# Fitting a Minibinder to an Achromobacter HPt Domain

A methionine lay at the heart of this site on an HPt domain-containing protein from Achromobacter, with leucines and a phenylalanine for neighbours and charged side chains beyond them.

Our target had this sequence: MKKNDNEDPARSLDRRSPAQYERAAHNVVPTAARLRHERRVRTLYELTGADPARIRTLAHAFIKANDIDMGRVQVLHACNDRAALRQLAHRIKGAAQMTGDAQLSRLCSVLSEACLESQGDLLSLDAIVLQLHDALKEFGESCRRMAFDAQP

The starting minibinder, 91 residues long, read: MTEKEYEEKAEELEEIYESMDKEEKKLFKKLVKAARKGKSSDEELLELIKKAFSYYENDEGKELKELYIKLHLKVIKLIKDVYKYEEEKEE

Predicted complex (target, then binder):
């Protein structure tokens, strides 16, 4: 009889809402996404003097740009417009640098370099764009959380 | 500065450098060299760092421009703090 079952008896008895369940799971192990969010918050606090009004203004600016940029990445990739993708990568990298987001900044650098390579490679553009999309989604969610937490 | 504070700053500086593309890394090395020698004015260092960092003007508004300047000043101070500590420790 195998003992590799991943069943959790406490979960079968748990009738709490998804939010209550999520909070309990969150208290166990911090995720990489949580650590990246905390760093973005710390970076903005350092650069703004922790002013809630300035953090709200900046977070809203990042959300607006991020929503547009996520859509543009998909369109430009579908059109195979490498010059425009490279320009967009530089714009996104600016937001990543201002928030101390090293992962997003690195992905933008990788995309920018891939856009300059000859077609003979280079294969990885689809994978890079997929990773960038995920990082932008996380970035936008993080900025929305920052804006919400900075409300009076 | 404590050794823990130094380690955090050095890790941050390394992470910034490692997130750069090849051309940005070349310009960043020039910035580091200029900042360590202490002969460059703050304005000269700000001009060097603008070349090493991606900067997308005019689409980002006044608030984002101010954030860029604060980021640049923070990075310059980070460079100076890390290398000052390292030089003192090597004695």
């Amino acid at each position: 009889m195998k003992k590799n079952d991943n069943e959790d008896p406490a979960r079968s008895l748990d009738r709490r809402s998804p939010a209550q369940y999520e909070r309990a799971a969150h208290n166990v192990v911090p995720t990489a996404a949580r650590l990246r969010h905390e760093r973005r918050v710390r970076t903005l606090y350092e650069l703004t003097g922790a002013d809630p009004a300035r953090i709200r203004t900046l977070a809203h600016a990042f959300i607006k740009a991020n929503d547009i940029d996520m859509g543009r990445v998909q369109v430009l990739h579908a059109c195979n417009d490498r010059a425009a993708l490279r320009q967009l990568a530089h714009r996104i990298k600016g937001a990543a640098q201002m928030t101390g987001d090293a992962q997003l900044s690195r992905l933008c650098s990788v995309l920018s370099e891939a856009c300059l390579e000859s077609q003979g490679d280079l294969l990885s553009l689809d994978a890079i764009v997929l990773q960038l999309h995920d990082a932008l989604k996380e970035f936008g969610e993080s900025c929305r959380r920052m804006a919400f937490d900075a409300q009076p | 500065m404590t050794e823990k504070e130094y380690e955090e700053k050095a890790e941050e500086l390394e992470e910034i450098y490692e997130s750069m593309d090849k051309e940005e890394k070349k310009l960043f090395k020039k910035l580091v060299k200029a900042a360590r020698k202490g002969k460059s004015s703050d304005e000269e260092l700000l001009e060097l760092i603008k070349k090493a960092f991606s900067y997308y003007e005019n689409d980002e508004g006044k608030e984002l421009k101010e954030l860029y300047i604060k980021l640049h000043l923070k990075v310059i101070k980070l460079i100076k703090d890390v290398y000052k500590y390292e030089e003192e420790k090597e004695e």

That methionine was the target's Met98, and the binder's fourth helix met it with Leu64, Leu67, Tyr68 and Leu71. Along the site's polar side, binder Glu15 paired with target Arg39, and binder Asp21 and Glu24 with target Lys93.

Each design added mutations to the best so far, which I'll call the incumbent. All structures and binding effects here were computed, and would need confirming by experiment.

## The polar side and the fourth helix

The first design carried E24W, S54W and L71I, and its predicted affinity fell sharply. Two binder residues at target Lys93 became bulky tryptophans, removing the charge behind Glu24's salt bridge, while the leucine against target Gln97 and Met98 changed shape. The binder could not be placed reliably, so its new contacts were unknown.

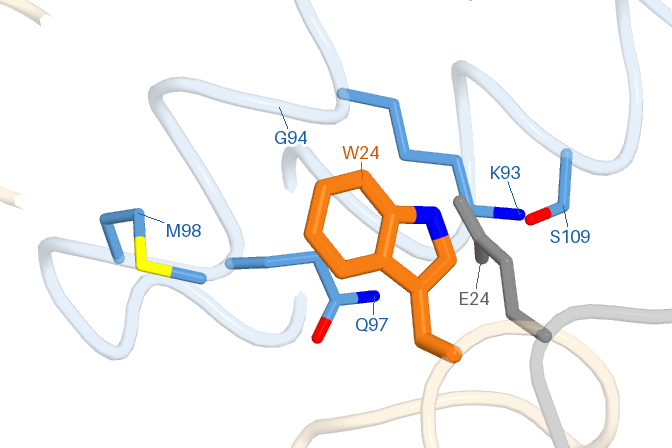
E24W near target Lys93, Gln97 and Met98, with the old side chain in gray, the new one in orange and target residues in blue. Dashes in these pictures mark polar contacts in a single prediction; the text goes by what most predictions agree on, which may be fewer bonds.

In terms of predicted binding, E15M, E18Q and E24N made the binder far inferior to the incumbent. Its Glu15 and Glu24 had formed salt bridges to target Arg39 and Lys93, while Glu18 grazed target Arg106. No dependable complex emerged, plausibly because neutral replacements could not complement those positive charges.

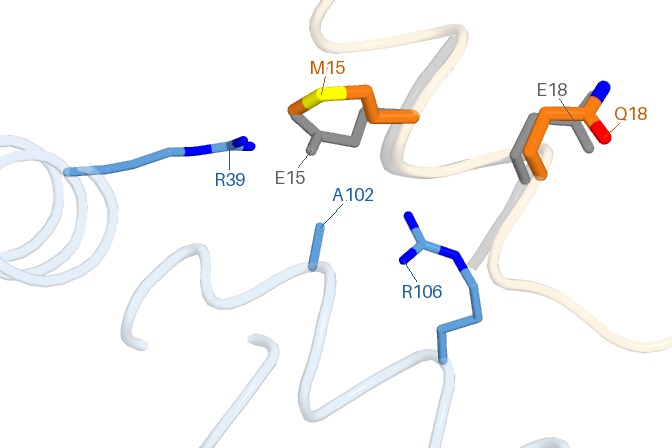
E15M and E18Q, laid onto the earlier design's pose, beside target Arg39, Ala102 and Arg106.

Carrying E12Q, Y68F and K70M, the modelled complex appeared much less stable than the incumbent. Binder Glu12 had brushed target Arg39, Tyr68 had rested on Met98, and Lys70 had lain against Leu47. Removing that lysine might have eased repulsion from target Arg54, but the binder's position became uncertain, and the old contacts offered no clear explanation.

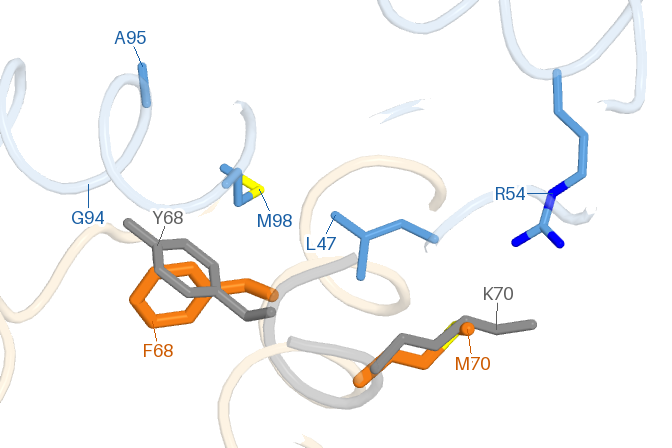
K70M and Y68F with target Leu47, Arg54 and Met98.

Together, S54G, Y56L and L71F were unfavorable for predicted binding. The binder's new Phe71 kept target Gln97 and Met98 and reached Leu47 as well. In its loop, however, packing against target Lys93 and Arg91 gave way to faint contact with His90 and Arg91. Binder Leu64 also left Met98, and binder Glu12 approached the like-charged target Glu46. These costs may have outweighed the added packing.

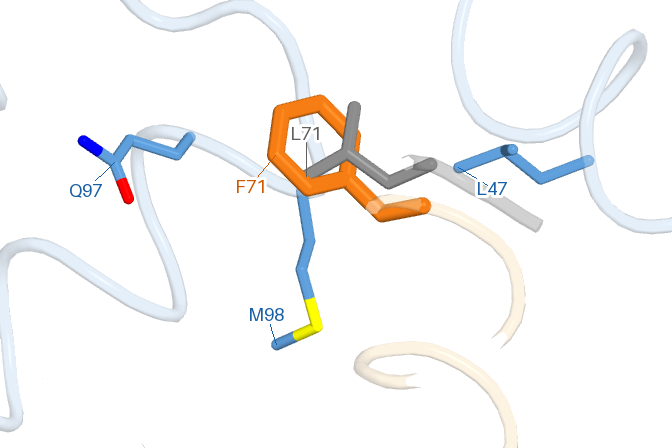
L71F among target Leu47, Gln97 and Met98.

Against the incumbent, D21S, F53Y and K74L were predicted to lose heavily on binding. They removed the charges pairing binder Asp21 with target Lys93 and binder Lys74 with target Glu46, and added a hydroxyl to the ring beside target Gln97. I suspected the missing salt bridges, though there was no trustworthy structure to check.

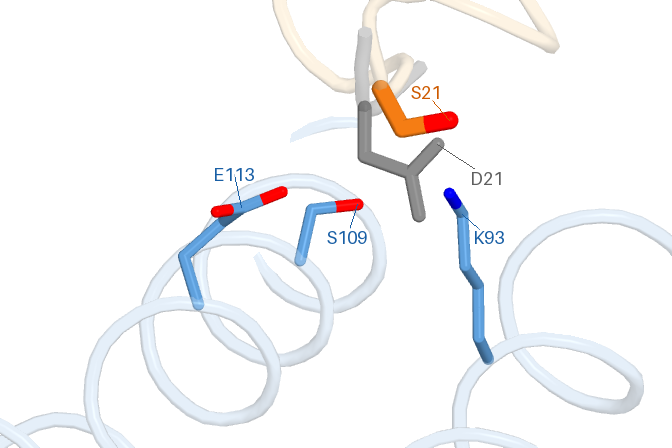
D21S beside target Lys93, Ser109 and Glu113.

Next came M20N, L64E and L71F, and predicted affinity improved. Where binder Met20 had skimmed target Ser109, Asn20 hydrogen-bonded to Gln97, an amide meeting an amide. Binder Glu64 gave up the leucine's contacts with target Leu58, Phe62 and Met98 to rest on Ala61, while Phe71 kept Gln97 and Met98. Binder Asp21 traded its bridge to target Lys93 for a hydrogen bond to Ser112. A better polar fit may have helped, but no mutation could be credited alone. All three were carried forward in the new incumbent.

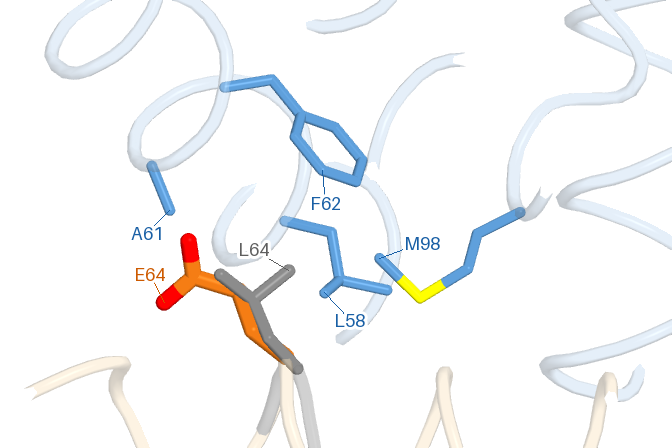
L64E with target Leu58, Ala61, Phe62 and Met98.

## The hydrophobic patch and its margins

For binding the target, E24S, E63R and K74L were expected to leave the binder far behind this incumbent. Its Ser24 lost the salt bridge to target Lys93, and Leu74 the one to target Glu46. Binder Arg63 only grazed target Ala61, where glutamate had lain along Thr57 and Leu58. New contacts to target Arg106 and the Leu47 backbone apparently could not compensate.

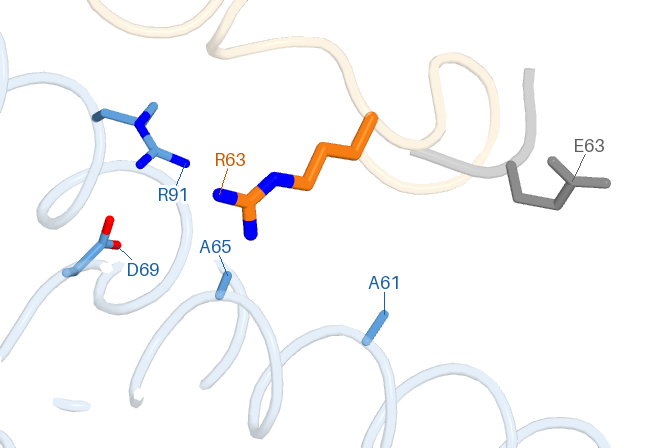
E63R, with the old binder laid onto the new pose, near target Ala61, Ala65, Asp69 and Arg91.

With S19W, F53T and K70W, the computed complex looked much less stable. Binder Trp19 kept the backbone hydrogen bond to target Ser109 and spread over Gln97, Gly100, Ala102 and Ser105, but binder Glu15 lost Ala102, perhaps crowded out. Binder Trp70 held target Leu47 more loosely than lysine had, and position 53 stayed marginal.

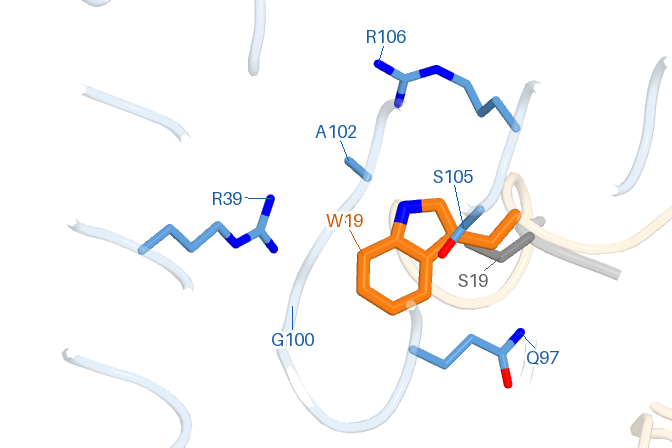
S19W among target Gln97, Gly100, Ala102 and Ser105.

K22M, E64D and L67F were strongly unfavorable for modelled binding. Binder Met22 kept its backbone bond to target Glu113, but the shorter Asp64 no longer reached target Ala61. Binder Leu67 had nestled among target Leu44, Leu47, Leu58, Phe62 and Met98; phenylalanine gained Thr48 but lost Leu44 and Phe62. Contacts shifted elsewhere too, suggesting that the binder had settled differently.

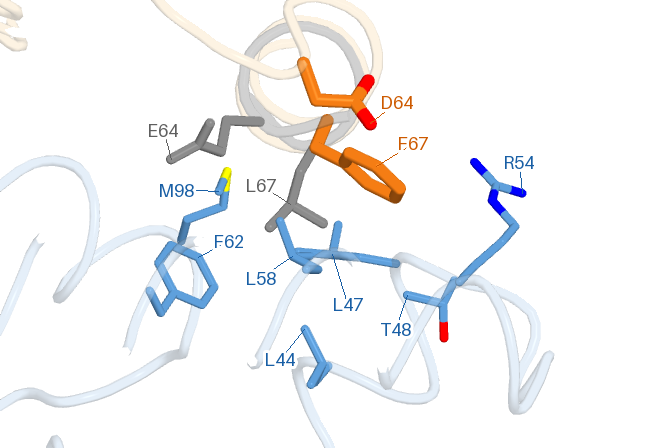
L67F and E64D with target Leu44, Leu47, Thr48, Leu58, Phe62 and Met98.

Set against the incumbent, S54P, E63A and K74R lost on predicted binding. Binder Arg74 preserved the salt bridge to target Glu46. However, Pro54 gave up serine's hydrogen bond to target His90, and Ala63 fell short of target Thr57 and Leu58. The binder's Asn20 bond to Gln97 and its Tyr68 contact with Met98 also vanished, so the cost was probably spread around.

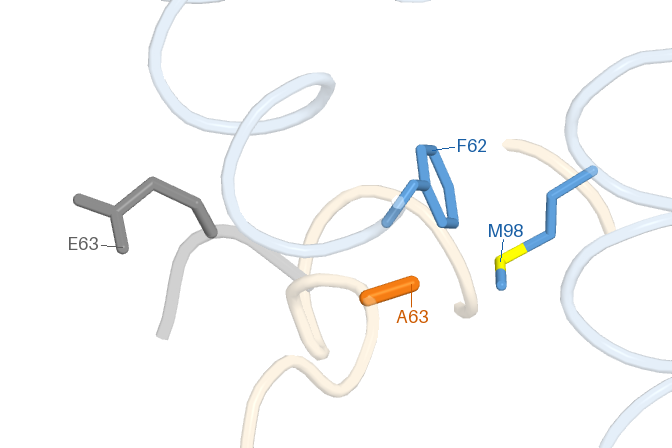
E63A, with the old binder laid onto the new pose, alongside target Phe62 and Met98.

## The end of the first helix and the loops

S19I, Y56A and E64L followed, and computed affinity worsened greatly. Restoring binder Leu64 regained target Phe62, and Ala56 skimmed target Arg91 as tyrosine had. Binder Ile19 leaned on target Ser105, but binder Glu15 lost Ala102 and Asp21 lost its backbone bond to Ser109. A branched side chain at 19 may have disturbed its neighbours.

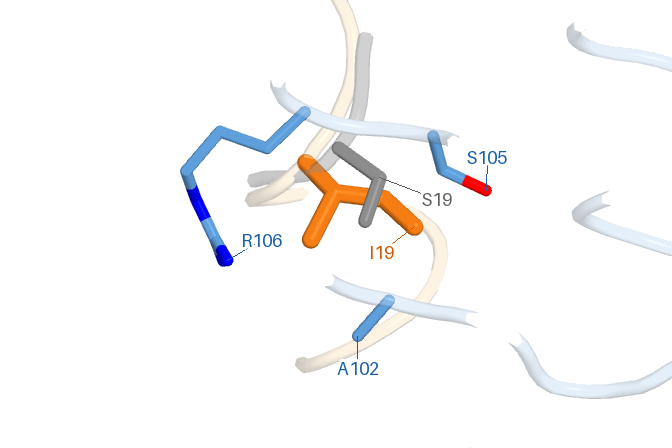
S19I beside target Ala102, Ser105 and Arg106.

In terms of expected binding, S19Q, S54N and E63S made the binder inferior to the incumbent. Its Gln19 added hydrogen bonds with target Lys93 and Ser105 and lay against Ala102 and Arg106, yet binder Glu15 again lost Ala102. Asn54 let go of target His90, and Ser63 kept target Leu58 without Thr57. The gains at 19 seemingly did not cover these losses.

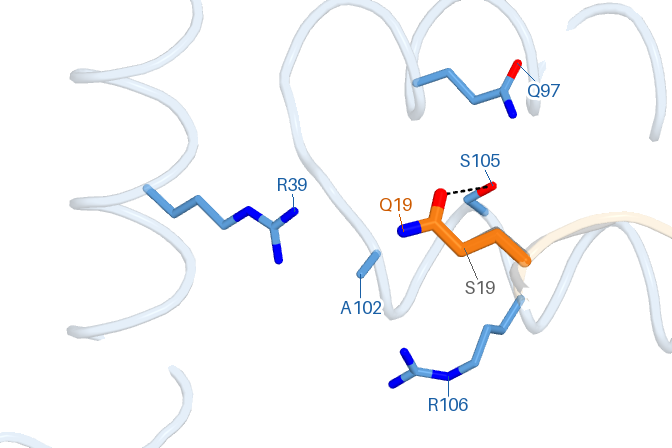
S19Q with target Arg39, Gln97, Ala102, Ser105 and Arg106.

Carrying Y56E, E63Q and K74R, the predicted complex appeared far less stable. Binder position 56 exchanged a glancing contact with target Arg91 for one with Gln87. Gln63 retained target Thr57 but not Leu58, and Arg74 still paired with target Glu46. Such modest changes did not explain so large a drop.

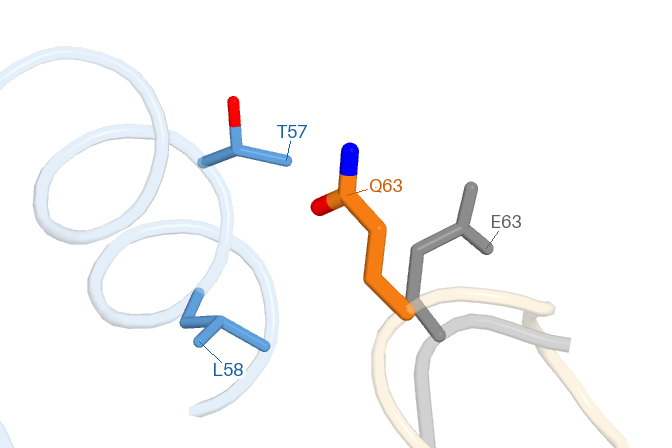
E63Q, with the old binder laid onto the new pose, beside target Thr57 and Leu58.

E15D, D21K and E63R were highly unfavorable for computed binding. They shortened the binder's acid at target Arg39 and reversed two charges. Binder Asp21 had hydrogen-bonded to target Ser109 and Ser112 beside the like-charged Glu113, so lysine might have seemed attractive there, while Glu63 had lain along target Thr57 and Leu58. With no convincing arrangement of the complex, the cause remained open.

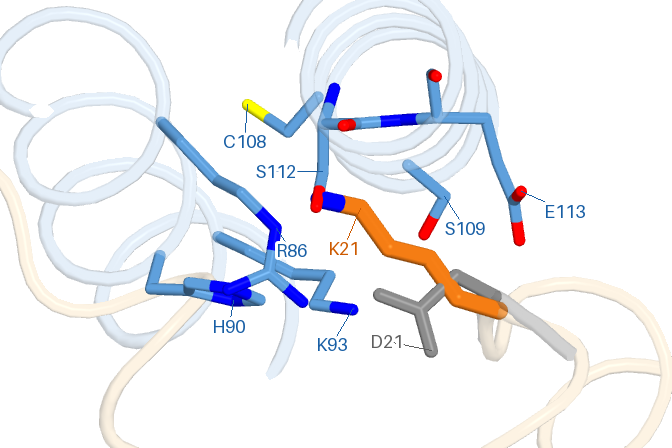
D21K, laid onto the earlier design's pose, among target Arg86, His90, Lys93, Ser112 and Glu113.

Against the incumbent, K4E, Y56A and Y68F were predicted to win on binding. Binder position 4 had no lasting target contact before or after, Ala56 shed a marginal one with target Arg91, and Phe68 stayed on target Met98 without tyrosine's hydroxyl. The gains appeared elsewhere: binder Ser19 hydrogen-bonded to target Gln97, Asp21 settled against Ser112, and Glu23 bridged to Arg86. The benefit may therefore have been indirect. This design became the incumbent, with all three mutations kept.

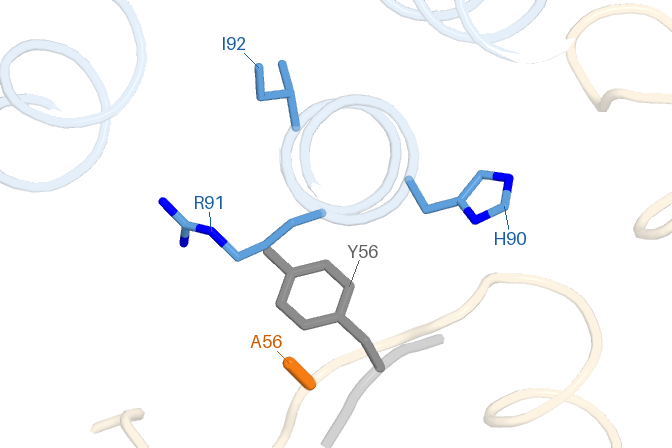
Y56A near target His90, Arg91 and Ile92.

## Around the target's Gln97 and Met98

With S19G, F53Y and L67F, predicted affinity worsened. Binder Gly19 made backbone bonds to target Ser105 and Ser109 but lost serine's bond to Gln97. Binder Tyr53 bonded to that glutamine and met target Lys93, where phenylalanine had made no lasting contact. Phe67 kept all of leucine's partners and added target Thr48. The contacts alone did not explain the decline; glycine may have loosened the first helix, or the ring may have fitted less comfortably.

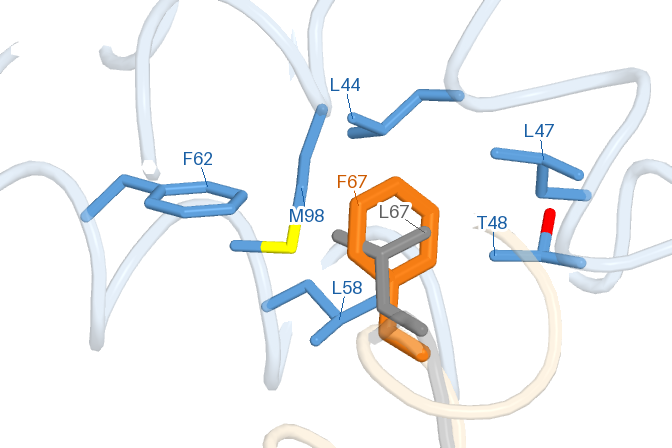
L67F among target Leu44, Leu47, Thr48, Leu58, Phe62 and Met98.

In modelled binding, S19G, Y55E and L67F left the binder far inferior to the incumbent. Its Gly19 again made only backbone bonds, Phe67 again added target Thr48, and position 55 stayed clear of the target. Binder Asn20 lost its bond to target Lys93, while Asp21 lost its bond to His90 and its packing against Ser112. Compared with the previous design, the steeper fall pointed to adding Y55E, omitting F53Y, or both.

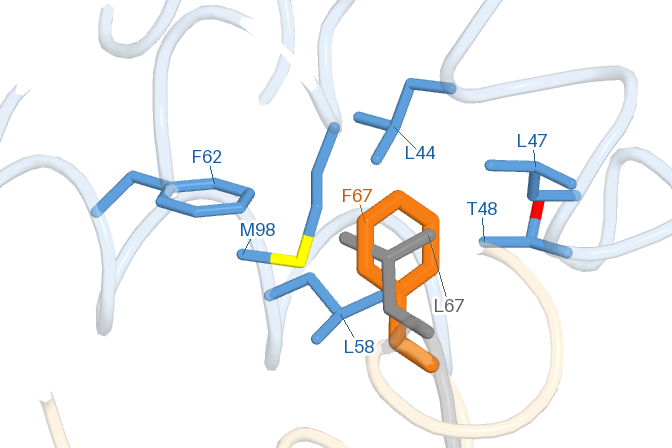
L67F beside target Thr48, with Leu44, Leu47, Leu58, Phe62 and Met98.

Bearing F53Y, Y55E and L67F, the computed complex appeared much less stable than the incumbent. Of the binder residues replaced, only Leu67 had steadily engaged the target, in its hydrophobic patch, and no reliable placement showed the new contacts. Binder Ser19 was intact here, so glycine could not account for every setback involving Phe67.

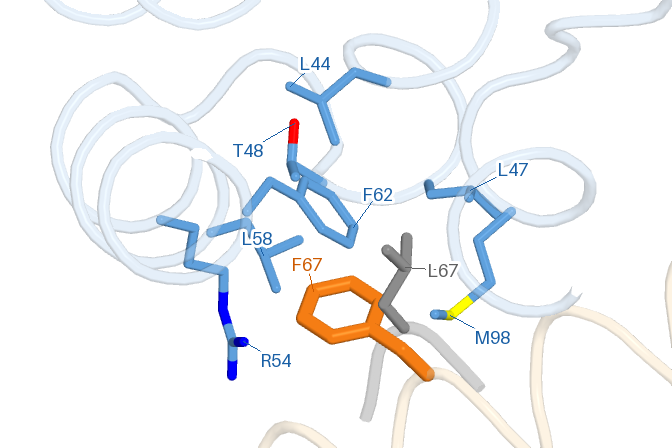
L67F with target Leu44, Leu47, Arg54, Leu58, Phe62 and Met98.

## The whole interface

The best design overall came from adding K4E, Y56A and Y68F to M20N, L64E and L71F. It was predicted to bind better than the start, with a confidently modelled interface.

Its sequence was: MTEEEYEEKAEELEEIYESNDKEEKKLFKKLVKAARKGKSSDEELLELIKKAFSYAENDEGKEEKELFIKFHLKVIKLIKDVYKYEEEKEE

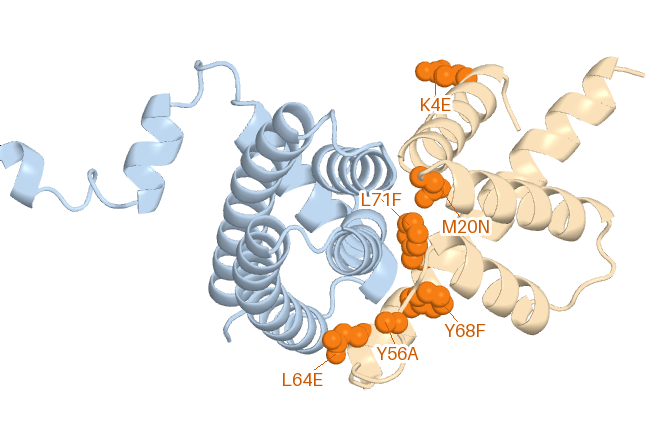
The final complex, with the target in pale blue, the binder in pale orange and side chains that differ from the start as orange spheres.

So what did this target want? At the hydrophobic patch, the predictions favored binder Leu67 among the target's leucines and Phe62, with binder Phe68 and Phe71 against Met98. Around it, they favored complementary charges: binder Glu15 for target Arg39, Glu63 and Glu66 for Arg54, Lys74 for Glu46, Glu24 for Lys93, and Asp21 and Glu23 for Arg86. They also favored compact polar side chains at binder positions 19 to 21, hydrogen-bonding around target Gln97, Ser109 and Ser112.

Designs fared worse when they removed those charges, replaced binder Ser19 or Ser54, put glutamate at 55, or enlarged Leu67 to phenylalanine. Because mutations always came in groups, those cautions remained inferences. On balance, the predictions favored a snug hydrophobic centre with its polar surroundings intact over extra contacts from bulkier side chains at 19 or 67.